# Reading a minibinder interface on Jacalin-related lectin 2

A phenylalanine on a strand of Jacalin-related lectin 2, from Arabidopsis thaliana, sits in a cradle of side chains supplied by a 94-residue minibinder. Here we compare variants of that binder. All structures and effects on binding come from a prediction model, with none measured in a laboratory.

The target sequence is: MEGKIKIGPVGTDYSGKKTMVDWDEGSHNGIISQIFLSHGPTGVFSIQFQFMLDDTFFLSSCHGQNTGSMFDVILLNCPHEYITGISGEYLKSDGASGPQIRSLAFATNLNQYGPFGGSSSQSSIWNHEQQFRFKLGKFRQFSGFYGTYNASGLQNIGVYLQPTIVKPTGTRNAEETESNIVLG

The starting binder is: DSLERVLYQYDLRTKDGKRFIVFVTQAINPDRSAREDAPLSAWVFSKDGPAPWFFITEVRDAEEARRAVAEELARLGVVESPDDVEFTQVLPRQ

Co-folded model of the target and the binder:
């Protein structure tokens, strides 16, 4: 994890503890090539990643419950397409059934994918949903993800950032990370 | 968490239009070096509904994996016959 910056997680866990499963896909030096999501009206149930390293593809474990009514795949045009942002909604209350990550969306240098999961059109009824957005500058790359899940699905999610390439003559140090927690 | 090497990825479409993603994978060592003696596994995910996730181990190659997946879908009642599926290779790219 040398030189990587860990940001987040977003999402909350008030029920906590023994039933939560931690997962971490931040130790890889590969590029994310696909993201697999099980989701539905109540939220994001699982996330799973495919990485590319040296033209070889690797599949992570499925993080969460593959029980959603929808299953979607984000297929990135690797290595030319890469993630530049992640956004979504999460619940603050731990008494709700279902996943606390209600929706996820991913931005790349080429496209926008999502949102996947629940509808924000009902947020006024609940009053407990929070929006989030992590946006990268041009000089940082997502290098991985981490989070937790339980029997109800994905409960929180965070990201790893990798320092950008330093130019040979530049004296520029690694810049500070930026996280935009949302105007909720 | 453990990684598996992806040897093949397929889109699978049934005769009645149901859609699945199929991976054919092989376990690797913790240092990501190959375990060439390791048997292959197949992973199957539904794109169109509550995802029947199933996992088949101990297949020898991609042909056996595809056959085993088709047979399992028939056993589960997703298709009437193992012949009612069509695989399209996504990885390696053609």
């Amino acid at each position: 994890m040398e030189g990587k910056i860990k940001i987040g997680p977003v999402g909350t866990d008030y029920s906590g503890k023994k039933t939560m499963v931690d997962w971490d896909e931040g130790s890889h030096n590969g590029i994310i090539s696909q993201i697999f999501l099980s989701h539905g009206p109540t939220g994001v149930f699982s996330i799973q990643f495919q990485f590319m390293l040296d033209d070889t593809f690797f599949l992570s474990s499925c993080h969460g419950q593959n029980t959603g009514s929808m299953f979607d795949v984000i297929l990135l045009n690797c290595p030319h397409e890469y993630i530049t942002g992640i956004s979504g909604e999460y619940l603050k209350s731990d008494g709700a059934s279902g996943p606390q990550i209600r929706s996820l969306a991913f931005a790349t240098n080429l496209n926008q994918y999502g949102p996947f999961g629940g509808s924000s059109s009902q947020s006024s009824i609940w009053n407990h949903e929070q929006q989030f957005r992590f946006k990268l500058g041009k000089f940082r790359q997502f290098s991985g993800f981490y989070g937790t899940y339980n029997a109800s699905g994905l409960q929180n999610i965070g990201v790893y950032l990798q320092p950008t390439i330093v130019k040979p003559t530049g004296t520029r140090n690694a810049e500070e990370t930026e996280s935009n927690i949302v105007l909720g | 968490d453990s990684l598996e090497r992806v040897l093949y990825q397929y889109d699978l479409r049934t005769k009645d239009g149901k859609r699945f993603i199929v991976f054919v994978t092989q376990a690797i060592n913790p240092d990501r070096s190959a375990r060439e003696d390791a048997p292959l596994s197949a992973w199957v995910f539904s794109k169109d509904g509550p995802a029947p996730w199933f996992f088949i181990t101990e297949v020898r190659d991609a042909e056996e994996a595809r056959r085993a997946v088709a047979e399992e879908l028939a056993r589960l009642g997703v298709v009437e016959s193992p012949d009612d599926v069509e695989f399209t290779q996504v990885l390696p790219r053609q």

That phenylalanine is target Phe58. On either side of it, target Phe57 and Leu59 form backbone hydrogen bonds with the binder's first strand. Each candidate alters the binder and is compared with the working design, the best version so far.

1. Lys47, in a binder loop, only grazes target Phe71. Should methionine in its place make binding worse? No, predicted binding is about the same. Methionine is just as marginal a neighbour of the ring, and the working design stays as it is.

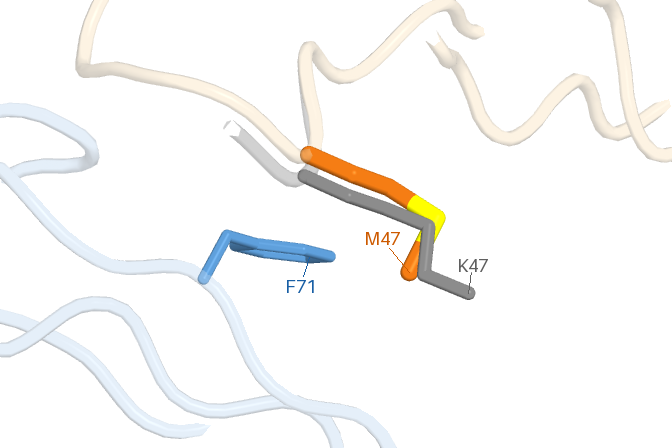
Methionine (orange) in place of binder Lys47 (gray), with target Phe71 (blue). Throughout, dashed lines are the polar contacts of just the one model drawn; the text follows the consensus of the predictions, so the two can differ.

2. Leu3, on the binder's first strand, rests against target His28, Phe58 and Ser60. Does isoleucine in place of Leu3 count as a gain? No, it is predicted to lose binding. The model finds no reliable pose, so we can only suspect that branching nearer the backbone fits poorly here.

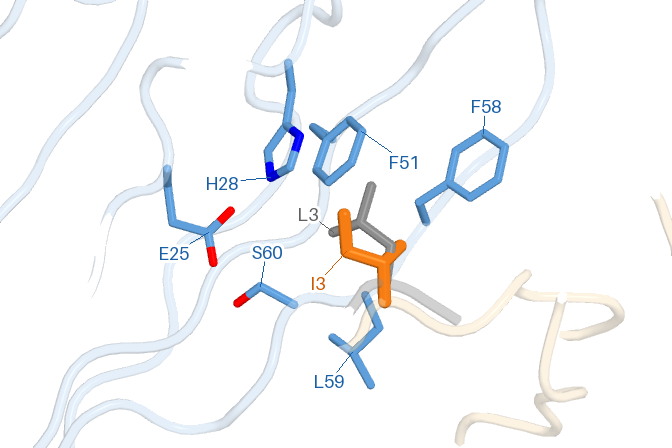
Isoleucine in place of binder Leu3, with target His28, Phe51, Phe58 and Ser60.

3. Binder Gly49 lies in a loop skimming target Gly68 and Ser69. With histidine in its place, should we expect improvement? No, a decline is probable in the prediction, and the pose is uncertain. The loop may need glycine's small size or flexibility.

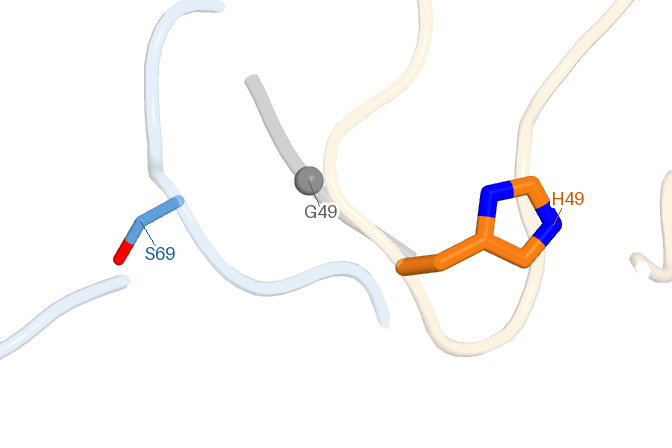
Histidine in place of binder Gly49, with target Ser69.

4. Asp1, at the binder's tip, touches and hydrogen bonds to target His63, close to the like charge of target Glu25. Is binding preserved with tyrosine in place of Asp1? No, predicted binding is reduced. No dependable pose emerges, though a bulky ring may be a poor substitute for that small polar contact.

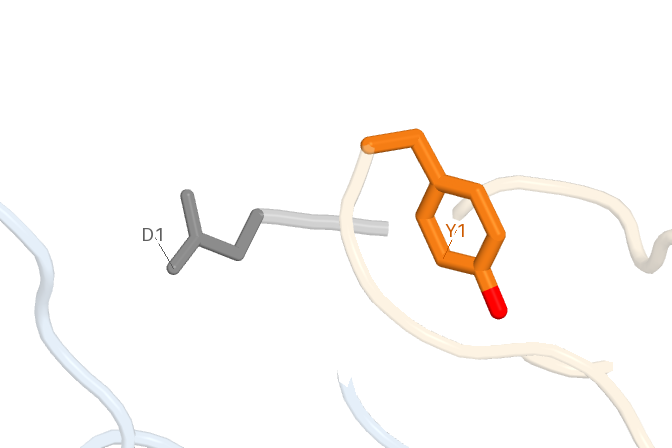
Tyrosine in place of binder Asp1, with the old binder laid onto the new pose and no target residue near enough to draw.

5. Should asparagine in place of Asp1, the same partner of target His63, weaken binding? Yes, it is predicted to bind worse, again without a trustworthy pose. Asparagine keeps the shape but, like tyrosine, drops the charge, suggesting that the carboxylate helps in this design.

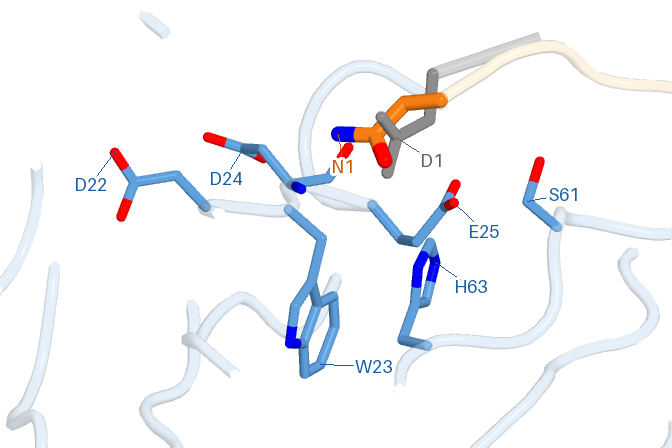
Asparagine in place of binder Asp1, with target Asp24, Glu25 and His63.

6. Phe23, on the binder's second strand, presses against target Phe36 and Leu59. Is valine in place of Phe23 a gain? Yes, the predicted gain is large, and this becomes the working design. Valine only brushes target Gln50 and Leu59, but binder Thr25 now meets target Leu59, and binder Phe45 reaches target Phe36. Removing the ring plausibly lets its neighbours settle onto the surface.

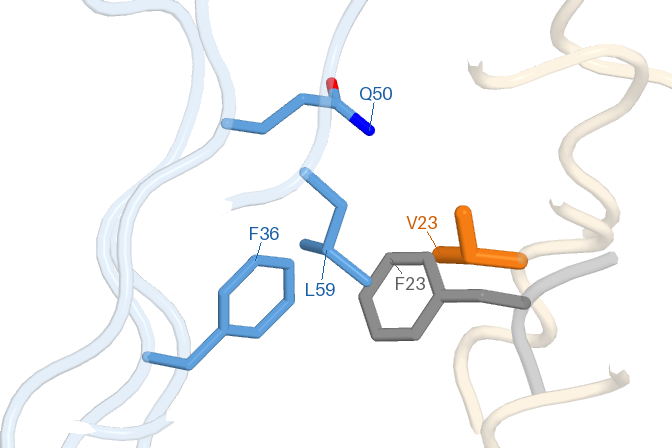
Valine in place of binder Phe23, with target Phe36, Gln50 and Leu59.

7. Ser46, on the binder's third strand, scarcely reaches target Phe71 and Val73. Would isoleucine in its place improve the binder? Yes, improvement is expected, and the substitution is carried forward. Isoleucine lies against target Phe71, whose ring probably suits a hydrocarbon better than a small hydroxyl.

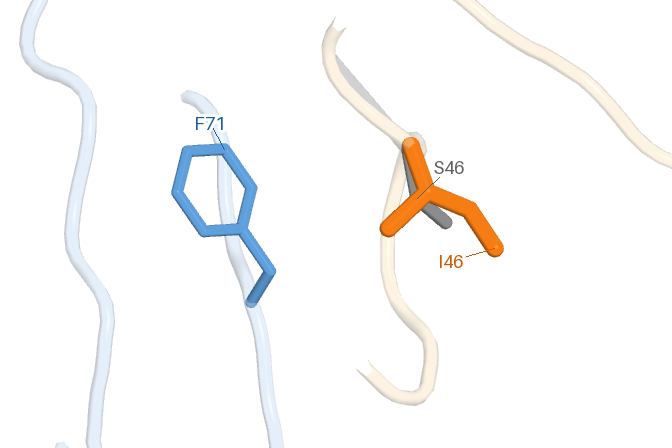
Isoleucine in place of binder Ser46, with target Phe71.

8. Binder Lys47 now lightly touches target Phe71 and Leu75. Does binding survive methionine in its place in this setting? Yes, predicted binding is essentially preserved. Methionine contacts target Leu75 and makes a backbone hydrogen bond with target Val73, but losses elsewhere may offset these. Lysine stays.

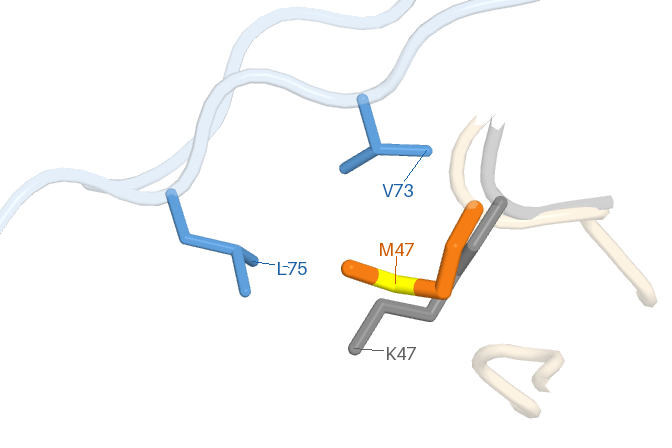
Methionine in place of binder Lys47, with target Val73 and Leu75.

9. The binder's loop residue Ile28 leans on target Phe58, and its fifth-strand Leu91 on target Phe57. Should leucine in place of Ile28, together with phenylalanine in place of Leu91, bind worse? No, the prediction is about level, and neither is kept. Both retain their partners, apparently trading one adequate hydrophobic contact for another.

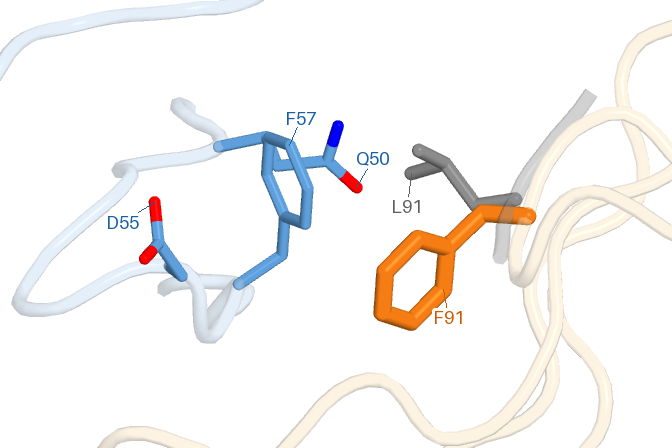
Phenylalanine in place of binder Leu91, with target Gln50, Asp55 and Phe57.

10. Ile21, on the binder's second strand, sits against target Val73 and Leu75. Does tryptophan in place of Ile21 bring a gain? No, it brings a large predicted loss. Tryptophan touches the same residues, but other contacts disappear, including binder Phe45 with target Gln48. Its bulk may disturb how the binder sits.

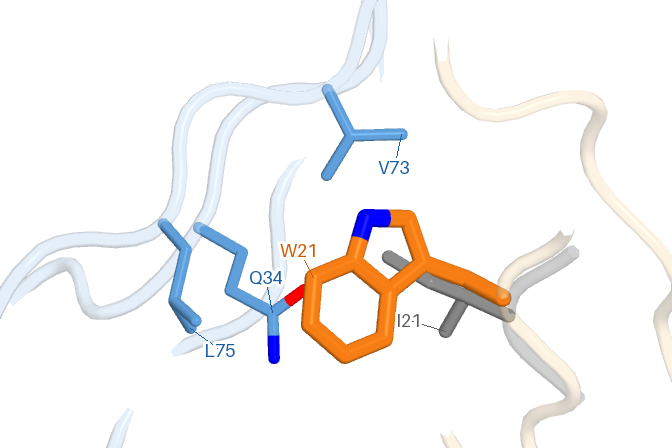
Tryptophan in place of binder Ile21, with target Gln34, Val73 and Leu75.

11. Binder Ser2 and Glu4 make backbone hydrogen bonds with target Ser61 and Leu59, respectively. Should we expect improvement from arginine in place of Ser2 and proline in place of Glu4? No, expect a steep decline. The pose shifts, and the arginine engages target Asn173 through Glu175, forming a salt bridge with the glutamate. Proline keeps a backbone bond to target Leu59 and touches target Glu176. Lacking an amide hydrogen, it may weaken strand pairing, but neither substitution can be blamed alone.

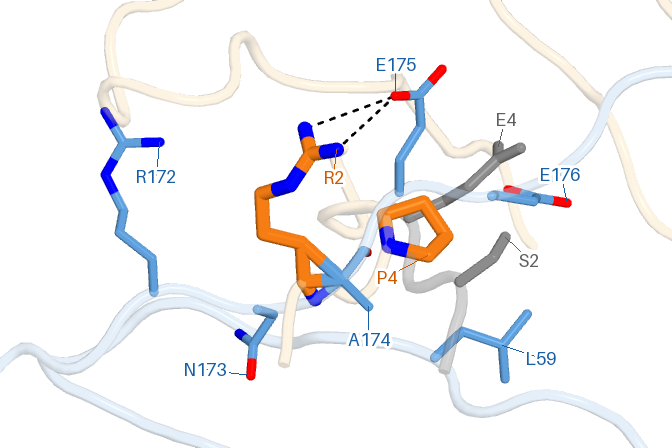
Arginine and proline in place of binder Ser2 and Glu4, with the old binder laid onto the new pose beside target Leu59 and Arg172 through Glu176.

12. Trp43, on the binder's third strand, rests on target Leu59. Is binding maintained with arginine in place of Trp43? Yes, it is essentially unchanged in the model. Arginine hardly reaches that leucine, so the ring's contact seems dispensable. With no gain, tryptophan remains.

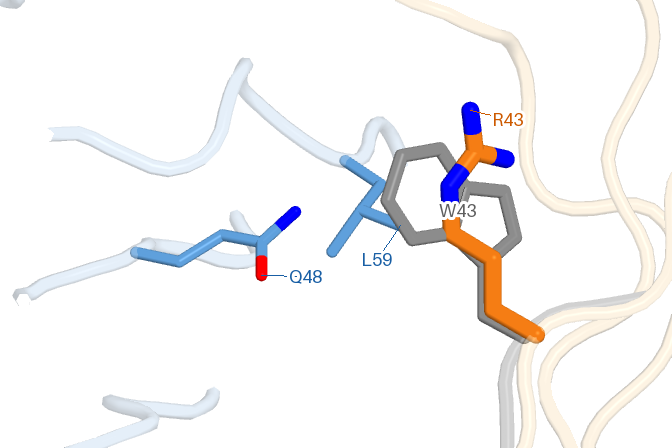
Arginine in place of binder Trp43, with target Gln48 and Leu59.

13. Arg5, on the binder's first strand, lies along target Thr56 and Phe58. Would lysine in its place hurt binding? No, computed binding is much the same, and arginine stays. Lysine keeps both contacts, probably because it offers a similar hydrocarbon stem.

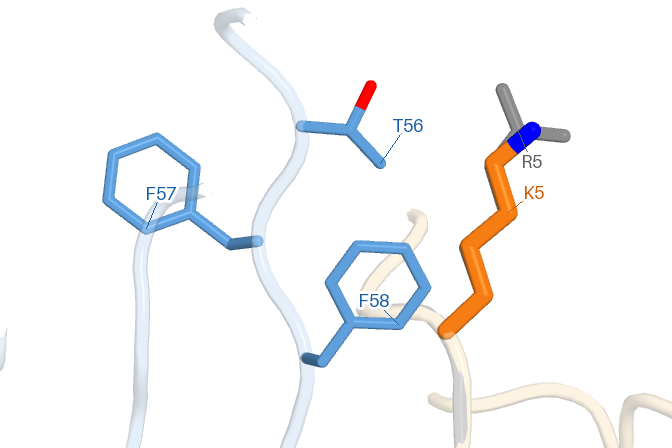
Lysine in place of binder Arg5, with target Thr56, Phe57 and Phe58.

14. Pro50, in a binder loop, has only glancing contact with target Ser69 and Met70. Should serine in place of Pro50 be considered a gain? No, its predicted effect is neutral, and it is set aside. Serine also stays at the fringe, where side chain identity may matter little.

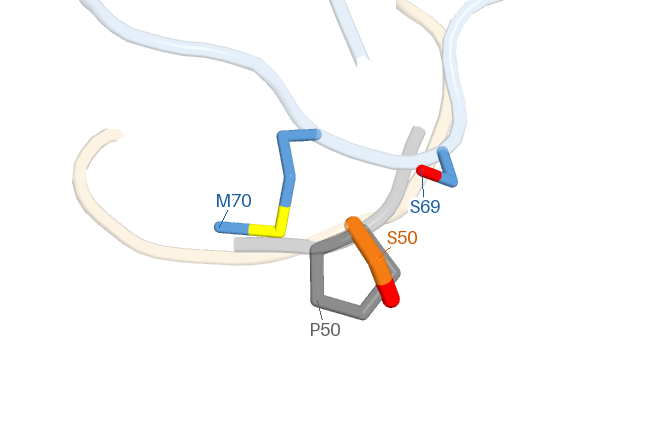
Serine in place of binder Pro50, with target Ser69 and Met70.

15. In the binder's loops, Arg32 touches target His28, while Asp48 bonds through its backbone to target Phe71 and sits near the negative target Asp72. Would tyrosine in place of Arg32 and lysine in place of Asp48 improve the binder? Yes, better binding is predicted, and both join the working design. Tyrosine settles against target Leu53 and Phe58, and lysine forms a salt bridge with target Asp72. Covering a hydrophobic patch and turning repulsion into attraction could each help, but their shares cannot be separated.

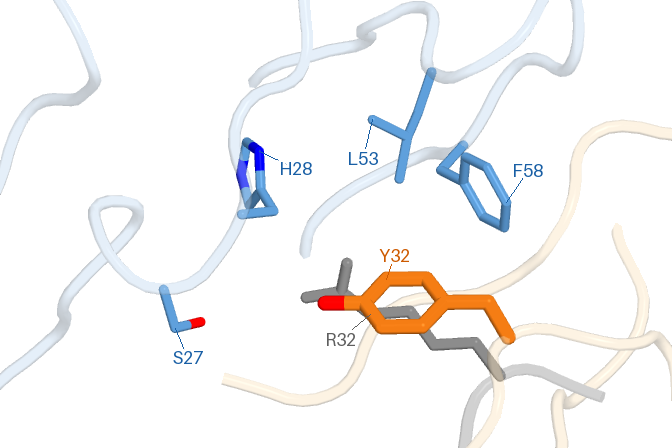
Tyrosine in place of binder Arg32, with target Ser27, His28, Leu53 and Phe58.

16. Binder Ile21 still contacts target Val73. Is binding preserved with tyrosine in its place? No, it is reduced in the prediction. The contact persists, but binder Tyr32 loses target Leu53. As with tryptophan, an aromatic ring may be too bulky here.

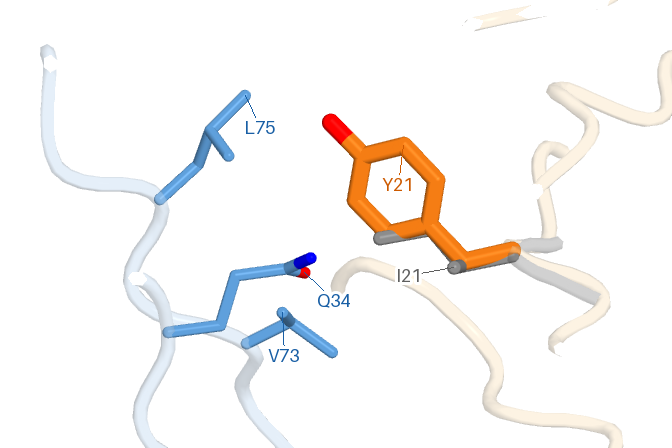
Tyrosine in place of binder Ile21, with target Gln34, Val73 and Leu75.

17. Should isoleucine in place of binder Arg5, the neighbour of target Thr56 and Phe58, make binding worse? No, modelled binding is about equal, so arginine is retained. Isoleucine holds both contacts, as lysine does, which suggests that positive charge is unnecessary here.

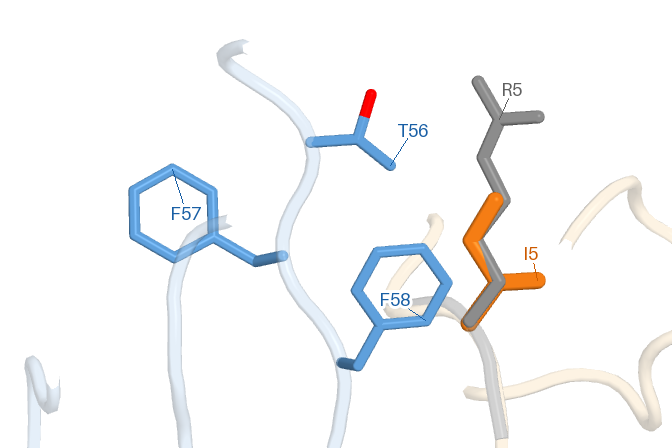
Isoleucine in place of binder Arg5, with target Thr56, Phe57 and Phe58.

18. Binder Glu4 pairs its backbone with that of target Leu59. Does tyrosine in place of Glu4 gain binding? No, it is predicted to be neutral and is not adopted. Tyrosine keeps the bond and also leans on the leucine, while nearby contacts slip. The backbone probably does most of this position's work.

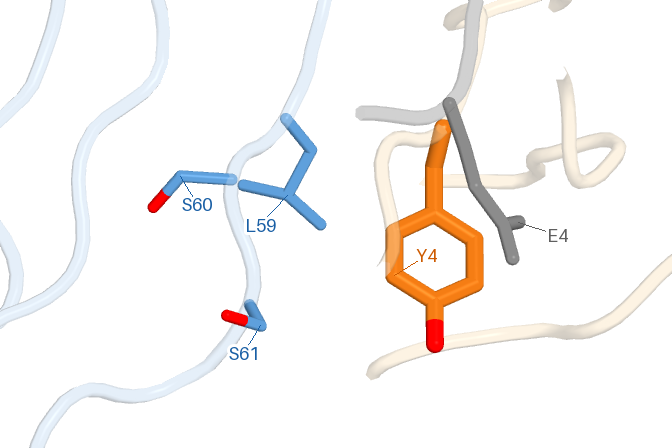
Tyrosine in place of binder Glu4, with target Leu59, Ser60 and Ser61.

19. Val6, on the binder's first strand, nestles among target Gln50, Phe57 and Phe58, with a backbone hydrogen bond to Phe57. Should methionine in its place improve binding? No, a decline is expected. Methionine keeps the bond but loses target Phe58. Compact, branched valine likely fits better and favors the strand shape.

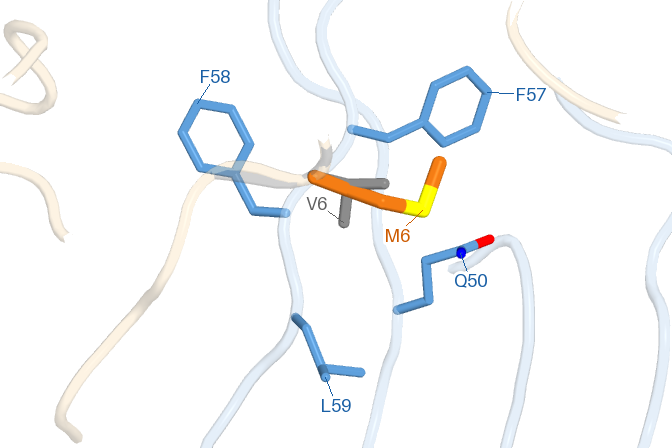
Methionine in place of binder Val6, with target Gln50, Phe57, Phe58 and Leu59.

The best design overall is candidate 15, which carries Val23, Tyr32, Ile46 and Lys48. It is predicted to bind far better than the start, with a confidently modelled interface.

Its sequence is: DSLERVLYQYDLRTKDGKRFIVVVTQAINPDYSAREDAPLSAWVFIKKGPAPWFFITEVRDAEEARRAVAEELARLGVVESPDDVEFTQVLPRQ

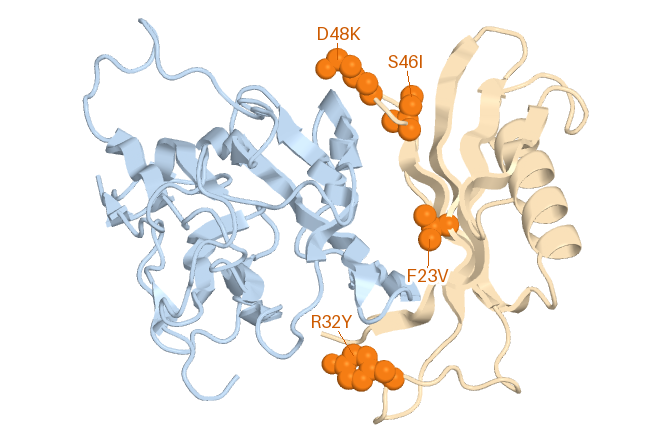
The final complex, with the target pale blue, the binder pale orange and the side chains that differ from the start as orange spheres.

What does this target want? The predictions favor a binder strand paired through positions 4 and 6 with target Leu59 and Phe57, keeping leucine at 3 and valine at 6. Binder Gln9, never varied, adds hydrogen bonds to target Gln34 and Gln50. On the binder's second strand, they favor modest hydrophobic side chains: isoleucine at 21 against target Val73, and valine at 23. Target Phe71 is covered by binder Phe45, Ile46 and Trp53. A tyrosine at 32 facing target Leu53 and Phe58 and a lysine at 48 facing target Asp72 are favored as a pair.

Binder positions 5, 28, 43, 47, 50 and 91 tolerate the alternatives tried. The predictions disfavor aromatic rings at 21 and 23, isoleucine at 3, methionine at 6, tyrosine or asparagine in place of Asp1, arginine at 2 combined with proline at 4, and probably histidine in place of Gly49.